Mutating a nanobody against ribosomal protein bL25

A lysine on one of the target's strands stands out at this site, because the starting nanobody meets it with a phenylalanine, a pair of aspartates and an arginine. The target is an L25 domain-containing protein of the large ribosomal subunit (bL25) from Actinomycetota, and the sequence may represent just one domain. All structures and changes in binding described here come from computation, with nothing measured.

Target sequence: MALFKLVAQERSEFGKGAARRARREGLVPAVVYGQGGVASHVAVDAHELQLALRDAKGIIEISVAGKTLSCAAKDVQRDYIRNSVKHVDLVVLTPAEVSARSAS

Starting nanobody: QVQLQESGGGLVQAGGSLRLSCAASGSISDIILATWYRQAPGKQREWVATMFRDGDTRYASSVEGRFTLSRDNAKNTVYLQMNSLKPEDTAVYYCNLHDVDDMYWGQGTQVTVSS

Predicted structure:
């Protein structure tokens, strides 16, 4: 099972303008949904994200604010006209889920 | 500008039910995450439940089996059905909605469960 390492930036600005600026700078807004309902709002490199999404069963390792989280893509919001990713939902995997994906 | 309005809170006896609503007053693109939090006096805000765009739901263990999320996409409204209420469910309940650009918070609605 492929492992993709992405460095994420925390998002401090929200709104249509902030999101469009991030996308123009080559970033994709993302939410990292963790255990116990913890949500982190980040932006990730668009190119690295697109590579990771080629194989939907891969593990996406997110590094943000000194923490590393093993994630899977749960939902991808695409711009089908531009063939680009507008936003991605990432869910943090449990150790059991990581083991199951790694064994495949 | 999008504003969220929570409603449906109030005073109820233990064992009773309430349905909370969270409605957007402006135009939101597709809601991709909908989350309820609650905060009792003197305590930290606590996660209650989340619904994803595909309808998948997650619940805190303290409410699982008693609370149910649902939504009406045509109305940009999310509901929290709260059954078998307990005094420990007493809190201000907050709605958080998320689209591809932004996230939105409501002002909160008080739920009080008397013994």
């Amino acid at each position: 099972m492929a492992l993709f390492k992405l460095v994420a930036q925390e998002r401090s600005e929200f709104g249509k303008g902030a999101a469009r600026r991030a996308r123009r700078e080559g970033l994709v807004p993302a939410v990292v949904y963790g255990q116990g309902g913890v949500a982190s709002h980040v932006a990730v490199d668009a190119h690295e994200l697109q590579l990771a999404l080629r194989d939907a069963k891969g593990i996406i390792e997110i590094s943000v604010a000194g923490k590393t989280l093993s994630c899977a893509a749960k939902d991808v919001q695409r711009d089908y006209i531009r063939n680009s990713v507008k936003h991605v939902d990432l869910v943090v995997l449990t150790p059991a889920e990581v083991s199951a994906r790694s064994a495949s | 500008q999008v504003q969220l309005q929570e409603s449906g809170g109030g005073l109820v006896q233990a064992g009773g039910s309430l349905r909370l609503s969270c409605a957007a007053s402006g135009s939101i693109s597709d809601i991709i995450l909908a989350t309820w939090y609650r905060q009792a006096p003197g305590k930290q805000r606590e996660w209650v439940a989340t619904m994803f765009r595909d309808g998948d739901t997650r619940y805190a263990s303290s409410v699982e089996g008693r609370f149910t999320l649902s939504r009406d996409n045509a109305k940009n409204t999310v509901y929290l059905q709260m059954n078998s209420l307990k005094p420990e469910d007493t809190a201000v309940y907050y709605c958080n909605l998320h689209d591809v650009d932004d996230m939105y918070w409501g002002q909160g609605t008080q739920v009080t469960v008397s013994s």

Residues are numbered sequentially along each chain, without an antibody numbering scheme. The lysine is target K74, and it faces the binder's CDR2. CDR1 lies against target strand residues V31, Q77 and H87. CDR3 reaches from target H41 and H87 to a loop carrying R11, F14 and G15 and a helix carrying K16, A19 and R23. Framework W47 rests on target G36 and G37.

Each variant is made from, and compared with, the baseline: the best design so far, initially the starting nanobody. Mutations are always in the binder.

Variant 1. D101Q, in CDR3, makes predicted binding much weaker. In the baseline, D101 forms a salt bridge with target R23, packs against K16 and A19, and has hydrogen bonds involving backbone atoms with R11 and G15. The glutamine variant yields no reliable bound structure, so its contacts cannot be read. Glutamine is neutral and longer than aspartate, and either difference could matter in this basic corner of the target. The baseline stays.

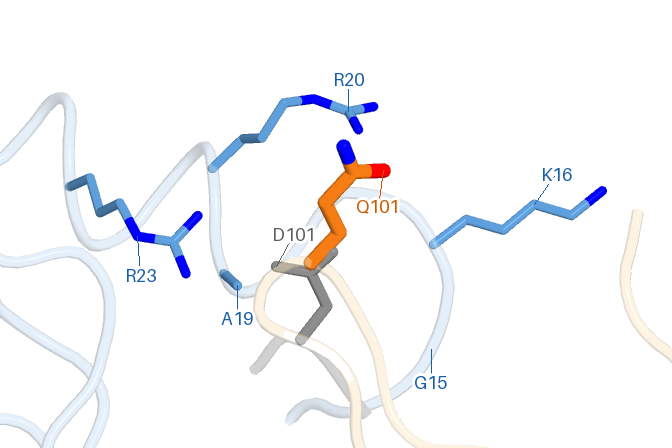
D101Q, with the old side chain in gray, the new one in orange, and target G15, K16, A19, R20 and R23 in blue. Only one of the repeated predictions is pictured each time, with dashes for its possible hydrogen bonds; the description keeps to bonds found in a majority of the models.

Variant 2. D56A, in CDR2, gives a poorer predicted binder. D56 lies against target K74 and forms a salt bridge with it, whereas alanine only grazes the lysine. Losing the charge pair is the likely cost, even though binder D54 offers another carboxylate close by. D56 is retained.

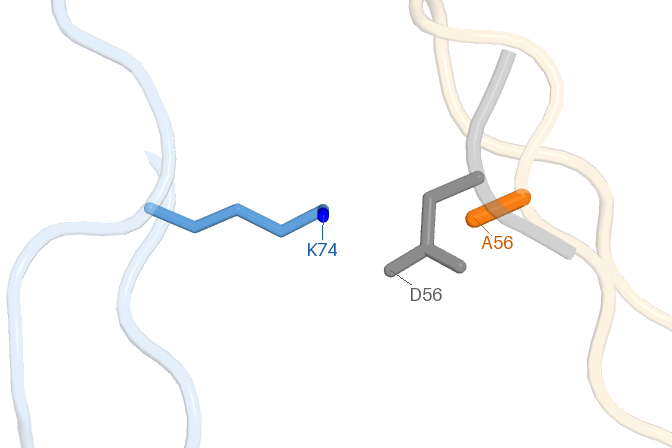
D56A beside target K74.

Variant 3. F52S and D54T, made together in CDR2, leave predicted binding about the same. F52 packs against target Y33, K74 and V91, while serine only brushes Y33 and D89. Threonine gives up the salt bridge from D54 to K74 and makes faint contact with K74 and D75. Elsewhere, binder I32 stops packing on target H87, and binder T50 on target Y33. In return, W47 gains target V38, T50 packs on target G37 and hydrogen-bonds to its backbone, and binder R58 is no longer close to the like charge of K74. This rearrangement may offset the losses, but the effects of the two mutations cannot be separated. Neither is carried forward.

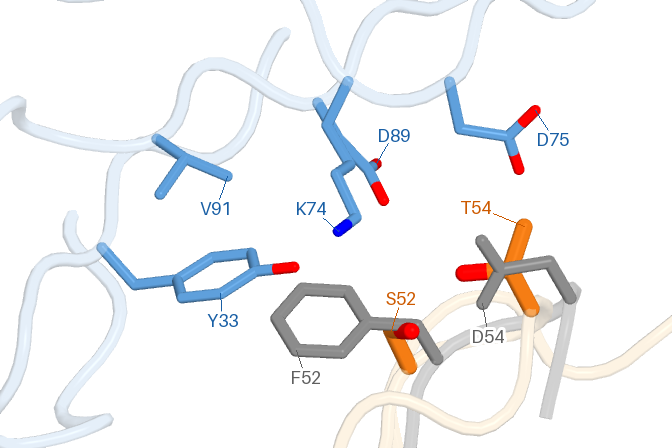
F52S and D54T with target Y33, K74, D75, D89 and V91.

Variant 4. With L33Y in CDR1, the modelled interface deteriorates sharply. Binder L33 makes a hydrophobic contact with target V31, and with tyrosine there the complex cannot be modelled with confidence. A rigid ring with a polar tip may be too bulky for the space above this strand. The baseline keeps its leucine.

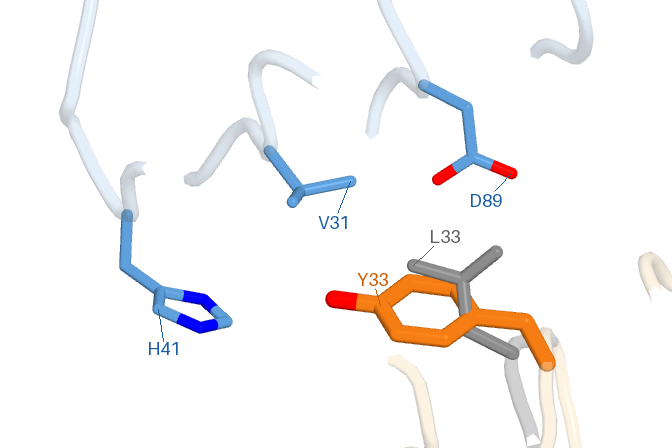
L33Y near target V31, H41 and D89.

Variant 5. D101E, in CDR3, is expected to reduce affinity greatly. Glutamate keeps the negative charge with which D101 pairs with target R23, yet no dependable binding arrangement emerges. Charge alone is therefore not enough. Glutamate and glutamine are both a methylene longer than aspartate, which suggests that the short side chain is what lets this residue reach R23 while sitting close to R11 and G15. D101 remains.

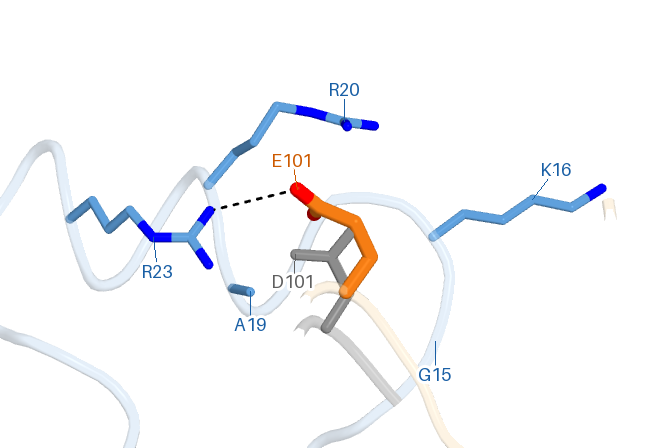
D101E among target G15, K16, A19, R20 and R23.

Variant 6. D102G, at the next position in CDR3, makes predicted binding stronger. D102 packs against target F14 and G15 without forming a salt bridge, and glycine has only glancing contact with R11, F14 and G15. The new contacts belong to its neighbour: binder D101 now packs on G15 and adds a salt bridge to K16. Removing the side chain and freeing the backbone plausibly lets D101 settle more closely into the basic corner. This variant becomes the baseline.

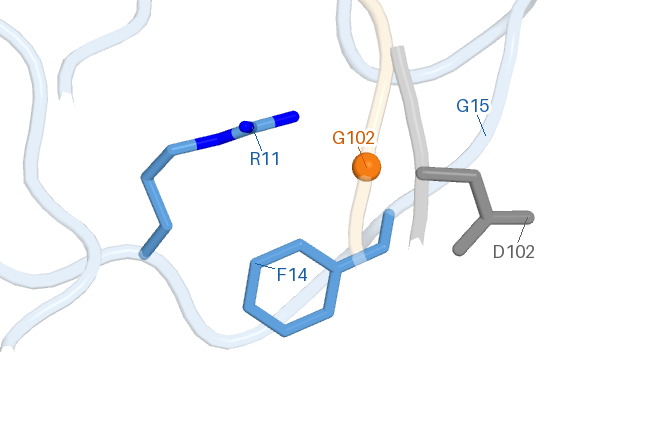
D102G next to target R11, F14 and G15.

Variant 7. Combining D56G in CDR2 with M103F in CDR3 produces a design that is inferior by the score. Glycine loses the packing and salt bridge of D56 with target K74 and makes no consistent contact of its own. Phenylalanine packs against target F14 and H41, just as methionine does. Binder H98 stops packing on H41, and R58 is no longer near K74. Variant 2 makes the lost salt bridge a reasonable suspect, although the larger ring at position 103 could also contribute. Both mutations are dropped.

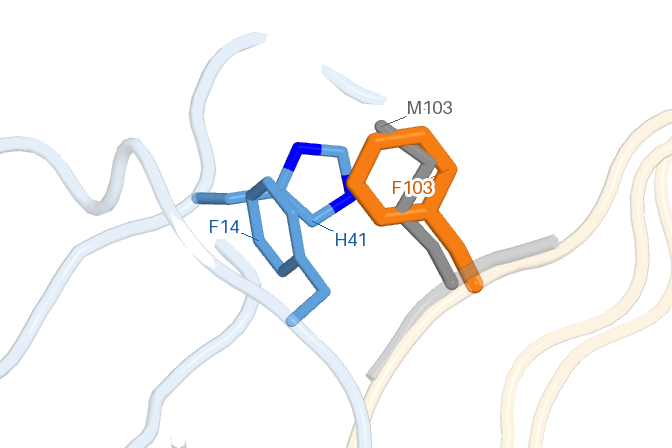
M103F with target F14 and H41.

Variant 8. L33M in CDR1, together with M103Q in CDR3, improves the modelled interface. In this baseline, binder L33 makes only marginal contact with target V31. Methionine is similarly light in its touch but extends to target Y33 and A39, and its flexible, unbranched chain may fit where tyrosine apparently does not. Q103 preserves the packing on target F14 and H41 and adds a hydrogen bond from its amide to H41. Either change could account for the gain. Both join D102G in the baseline.

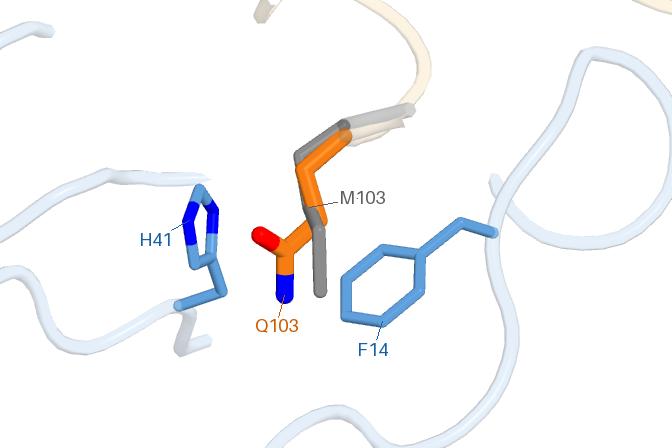
M103Q with target F14 and H41.

Variant 9. Predicted binding is weaker with D99N in CDR3. Aspartate and asparagine alike make only slight contact with target H87, so the contacts do not explain the result. The charge may help at longer range against this basic surface, or it may support the shape of the loop. D99 is kept.

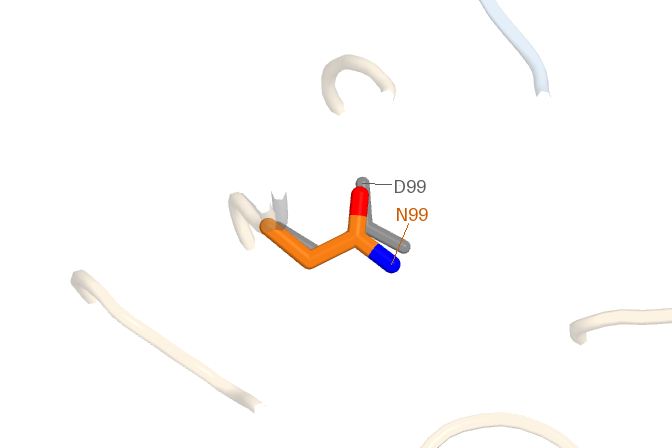
D99N, with no target residue close enough to be drawn.

Variant 10. F52Y, in CDR2, yields a far poorer predicted binder. Tyrosine packs against target Y33 and K74, as phenylalanine does in this baseline. The only other change is that binder R58 is no longer close to K74, which should not in itself be harmful. The contacts thus leave the large loss unexplained. One possibility is that the added hydroxyl is awkward to accommodate where the ring packs. The baseline is unchanged.

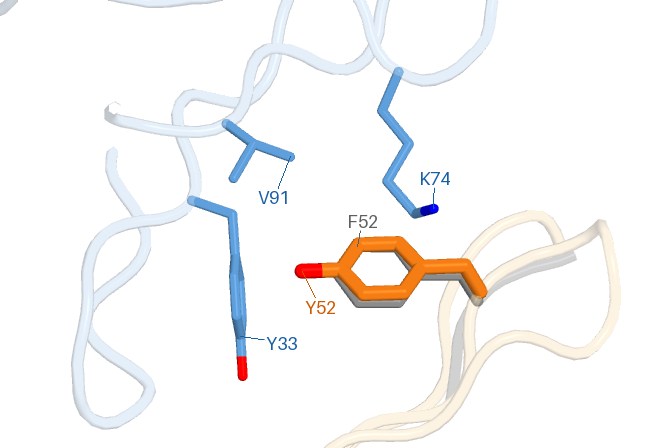
F52Y with target Y33, K74 and V91.

Variant 11. F52I, at the same CDR2 position, is expected to reduce affinity. Isoleucine still packs against target Y33 but no longer against K74. Binder T50 loses its packing and hydrogen bond with target Y33, and binder Y37 loses a hydrogen bond to the backbone of target G37. T50 bonds to that backbone instead, while binder M33 gains packing on target A39 and W47 on target V38. The branched side chain seems to shift this part of the interface at a net cost. Some of the same new contacts appear in variant 3, so they do not guarantee compensation. F52 stays.

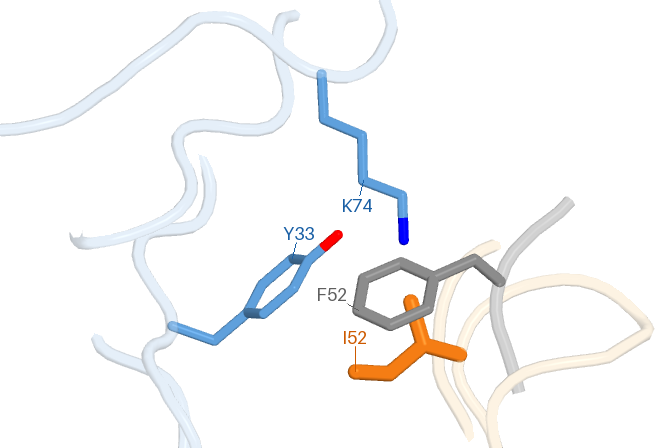
F52I with target Y33 and K74.

Variant 12. The CDR3 mutation H98W causes a severe deterioration of the modelled interface. H98 packs among target V31, H41 and H87 and hydrogen-bonds to H87. With tryptophan, no trustworthy placement of the nanobody is found. The histidine already has neighbours on several sides, so the larger indole probably lacks room. The mutation is discarded.

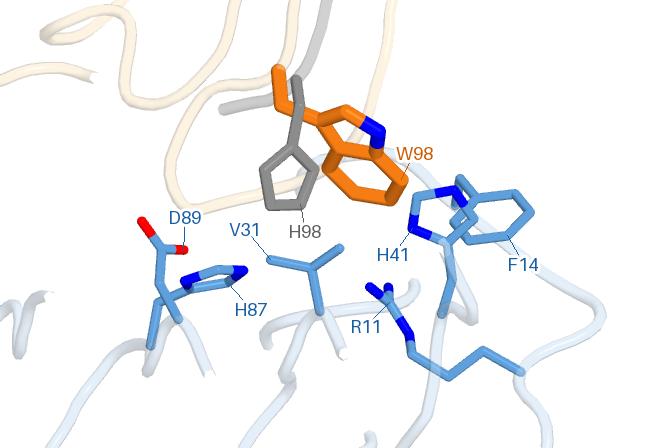
H98W surrounded by target R11, F14, V31, H41, H87 and D89.

Variant 13. V100H, also in CDR3, is far inferior by the score. V100 packs against target Q77, K86 and H87 and is linked to R23 by a backbone hydrogen bond. The histidine variant gives no credible complex to inspect. A larger, polar ring may fit poorly where the compact valine sits, and could also displace the adjacent D101. V100 is retained.

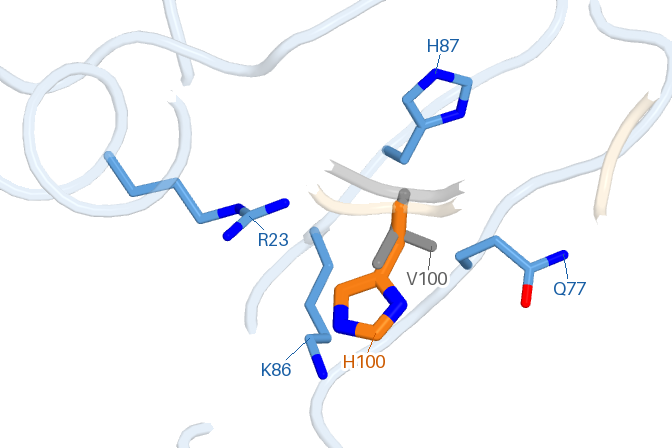
V100H with target R23, Q77, K86 and H87.

Variant 14. I32L, in CDR1, is expected to enhance affinity. Leucine packs against target Q77 and H87, the same partners as isoleucine, so the visible changes are indirect. Binder F52 regains its packing on target V91. Binder H98 gives up its packing and hydrogen bond with H87 and hydrogen-bonds to target D89 instead. Moving the branch point of the side chain may let these neighbours seat better, and a carboxylate is a good hydrogen-bond partner for histidine. L32 is added to the baseline.

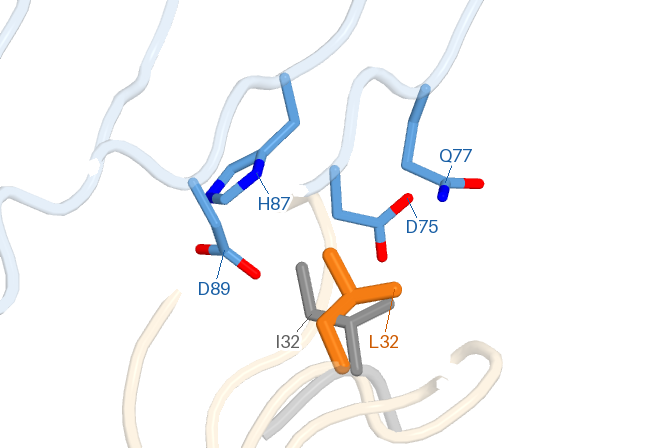
I32L near target D75, Q77, H87 and D89.

Variant 15. Q103M, which restores the starting residue in CDR3, has no appreciable effect on predicted binding. Methionine keeps the packing against target F14 and H41 but lacks the hydrogen bond to H41, so that bond appears to add little. This hints that L33M matters more in variant 8, although the baseline has since gained L32. Q103 stays in place.

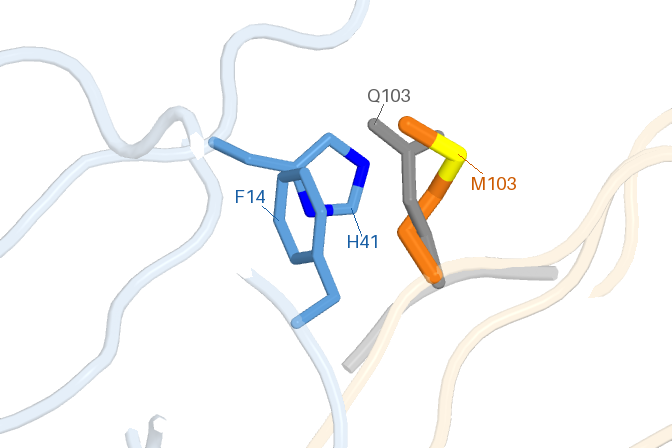
Q103M with target F14 and H41.

Variant 16. Predicted binding becomes much weaker with F52L in CDR2. Leucine packs against target Y33 and K74 but misses V91. Binder M33 gains packing on target V31, and H98 again packs on and hydrogen-bonds to H87. These modest changes hardly account for so large a loss. All the single substitutions tried here do worse than phenylalanine, suggesting that its flat, nonpolar ring is hard to imitate. The serine in variant 3, accompanied by D54T, shows that the ring is not needed in every context. The baseline keeps F52.

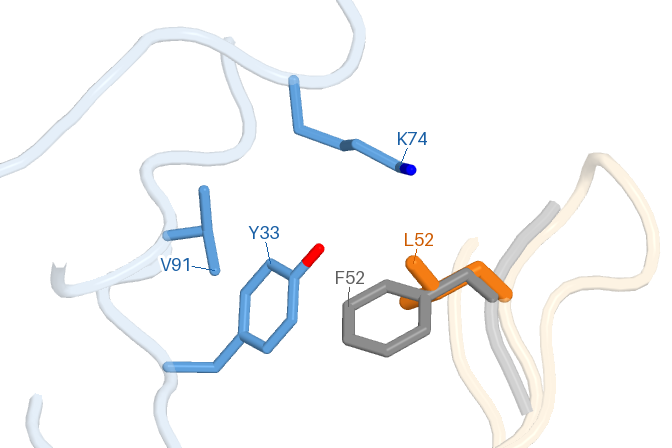
F52L with target Y33, K74 and V91.

Variant 17. R53Q, in CDR2, makes the nanobody a poorer predicted binder. R53 lies against target D75, with which it forms a salt bridge in the starting model. Glutamine hydrogen-bonds to target Q77 instead, and the neighbouring F52 loses its packing on V91. The new bond apparently does not make up for a long, positive side chain beside the acidic D75. R53 is kept.

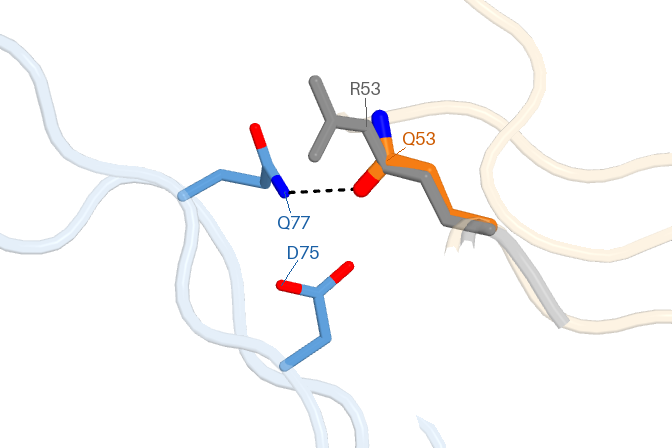
R53Q with target D75 and Q77.

Variant 18. T50F, in CDR2, is expected to reduce affinity substantially. T50 both packs against target Y33 and hydrogen-bonds to it. Phenylalanine does neither and rests on target G37, while binder R58 is no longer near K74. The ring has no hydroxyl and is probably too large for the threonine's place beside the tyrosine. The mutation is not adopted.

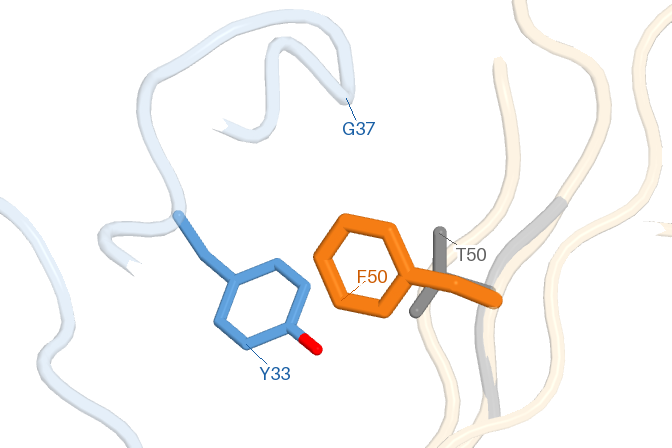
T50F with target Y33 and G37.

The best design overall is variant 14, which carries I32L, L33M, D102G and M103Q. It is a far better predicted binder than the starting nanobody, and its interface is modelled with confidence.

Final nanobody: QVQLQESGGGLVQAGGSLRLSCAASGSISDILMATWYRQAPGKQREWVATMFRDGDTRYASSVEGRFTLSRDNAKNTVYLQMNSLKPEDTAVYYCNLHDVDGQYWGQGTQVTVSS

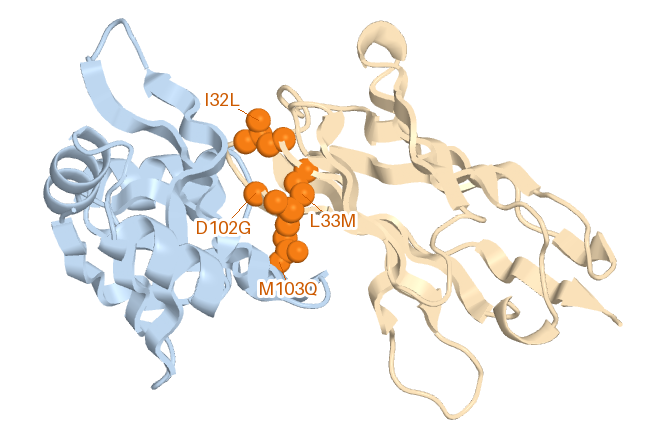
The whole final complex, with the target in pale blue, the binder in pale orange, and side chains that differ from the start as orange spheres.

For this target, the predictions favor a short acidic side chain in the basic corner formed by R11, K16 and R23. Binder D101 supplies it, with glycine preferred to aspartate next door at 102. Around target K74, they favor keeping the salt bridge from binder D56. D54 also pairs with that lysine, though it is never tested alone. Binder R53 is preferred beside target D75, and D99 is worth keeping despite its minimal contact.

Across the target's strands, the predictions favor closely matched shapes: binder T50 hydrogen-bonding to target Y33, F52 against Y33, K74 and V91, H98 among V31, H41 and D89, and V100 and L32 against Q77 and H87. Flexible methionine appears to suit binder position 33, and either glutamine or methionine serves at 103 against target F14 and H41. They disfavor lengthening D101, neutralizing binder positions 53, 56 or 99, replacing F52 alone with tyrosine, isoleucine or leucine, and introducing larger rings at binder positions 33, 50, 98 or 100.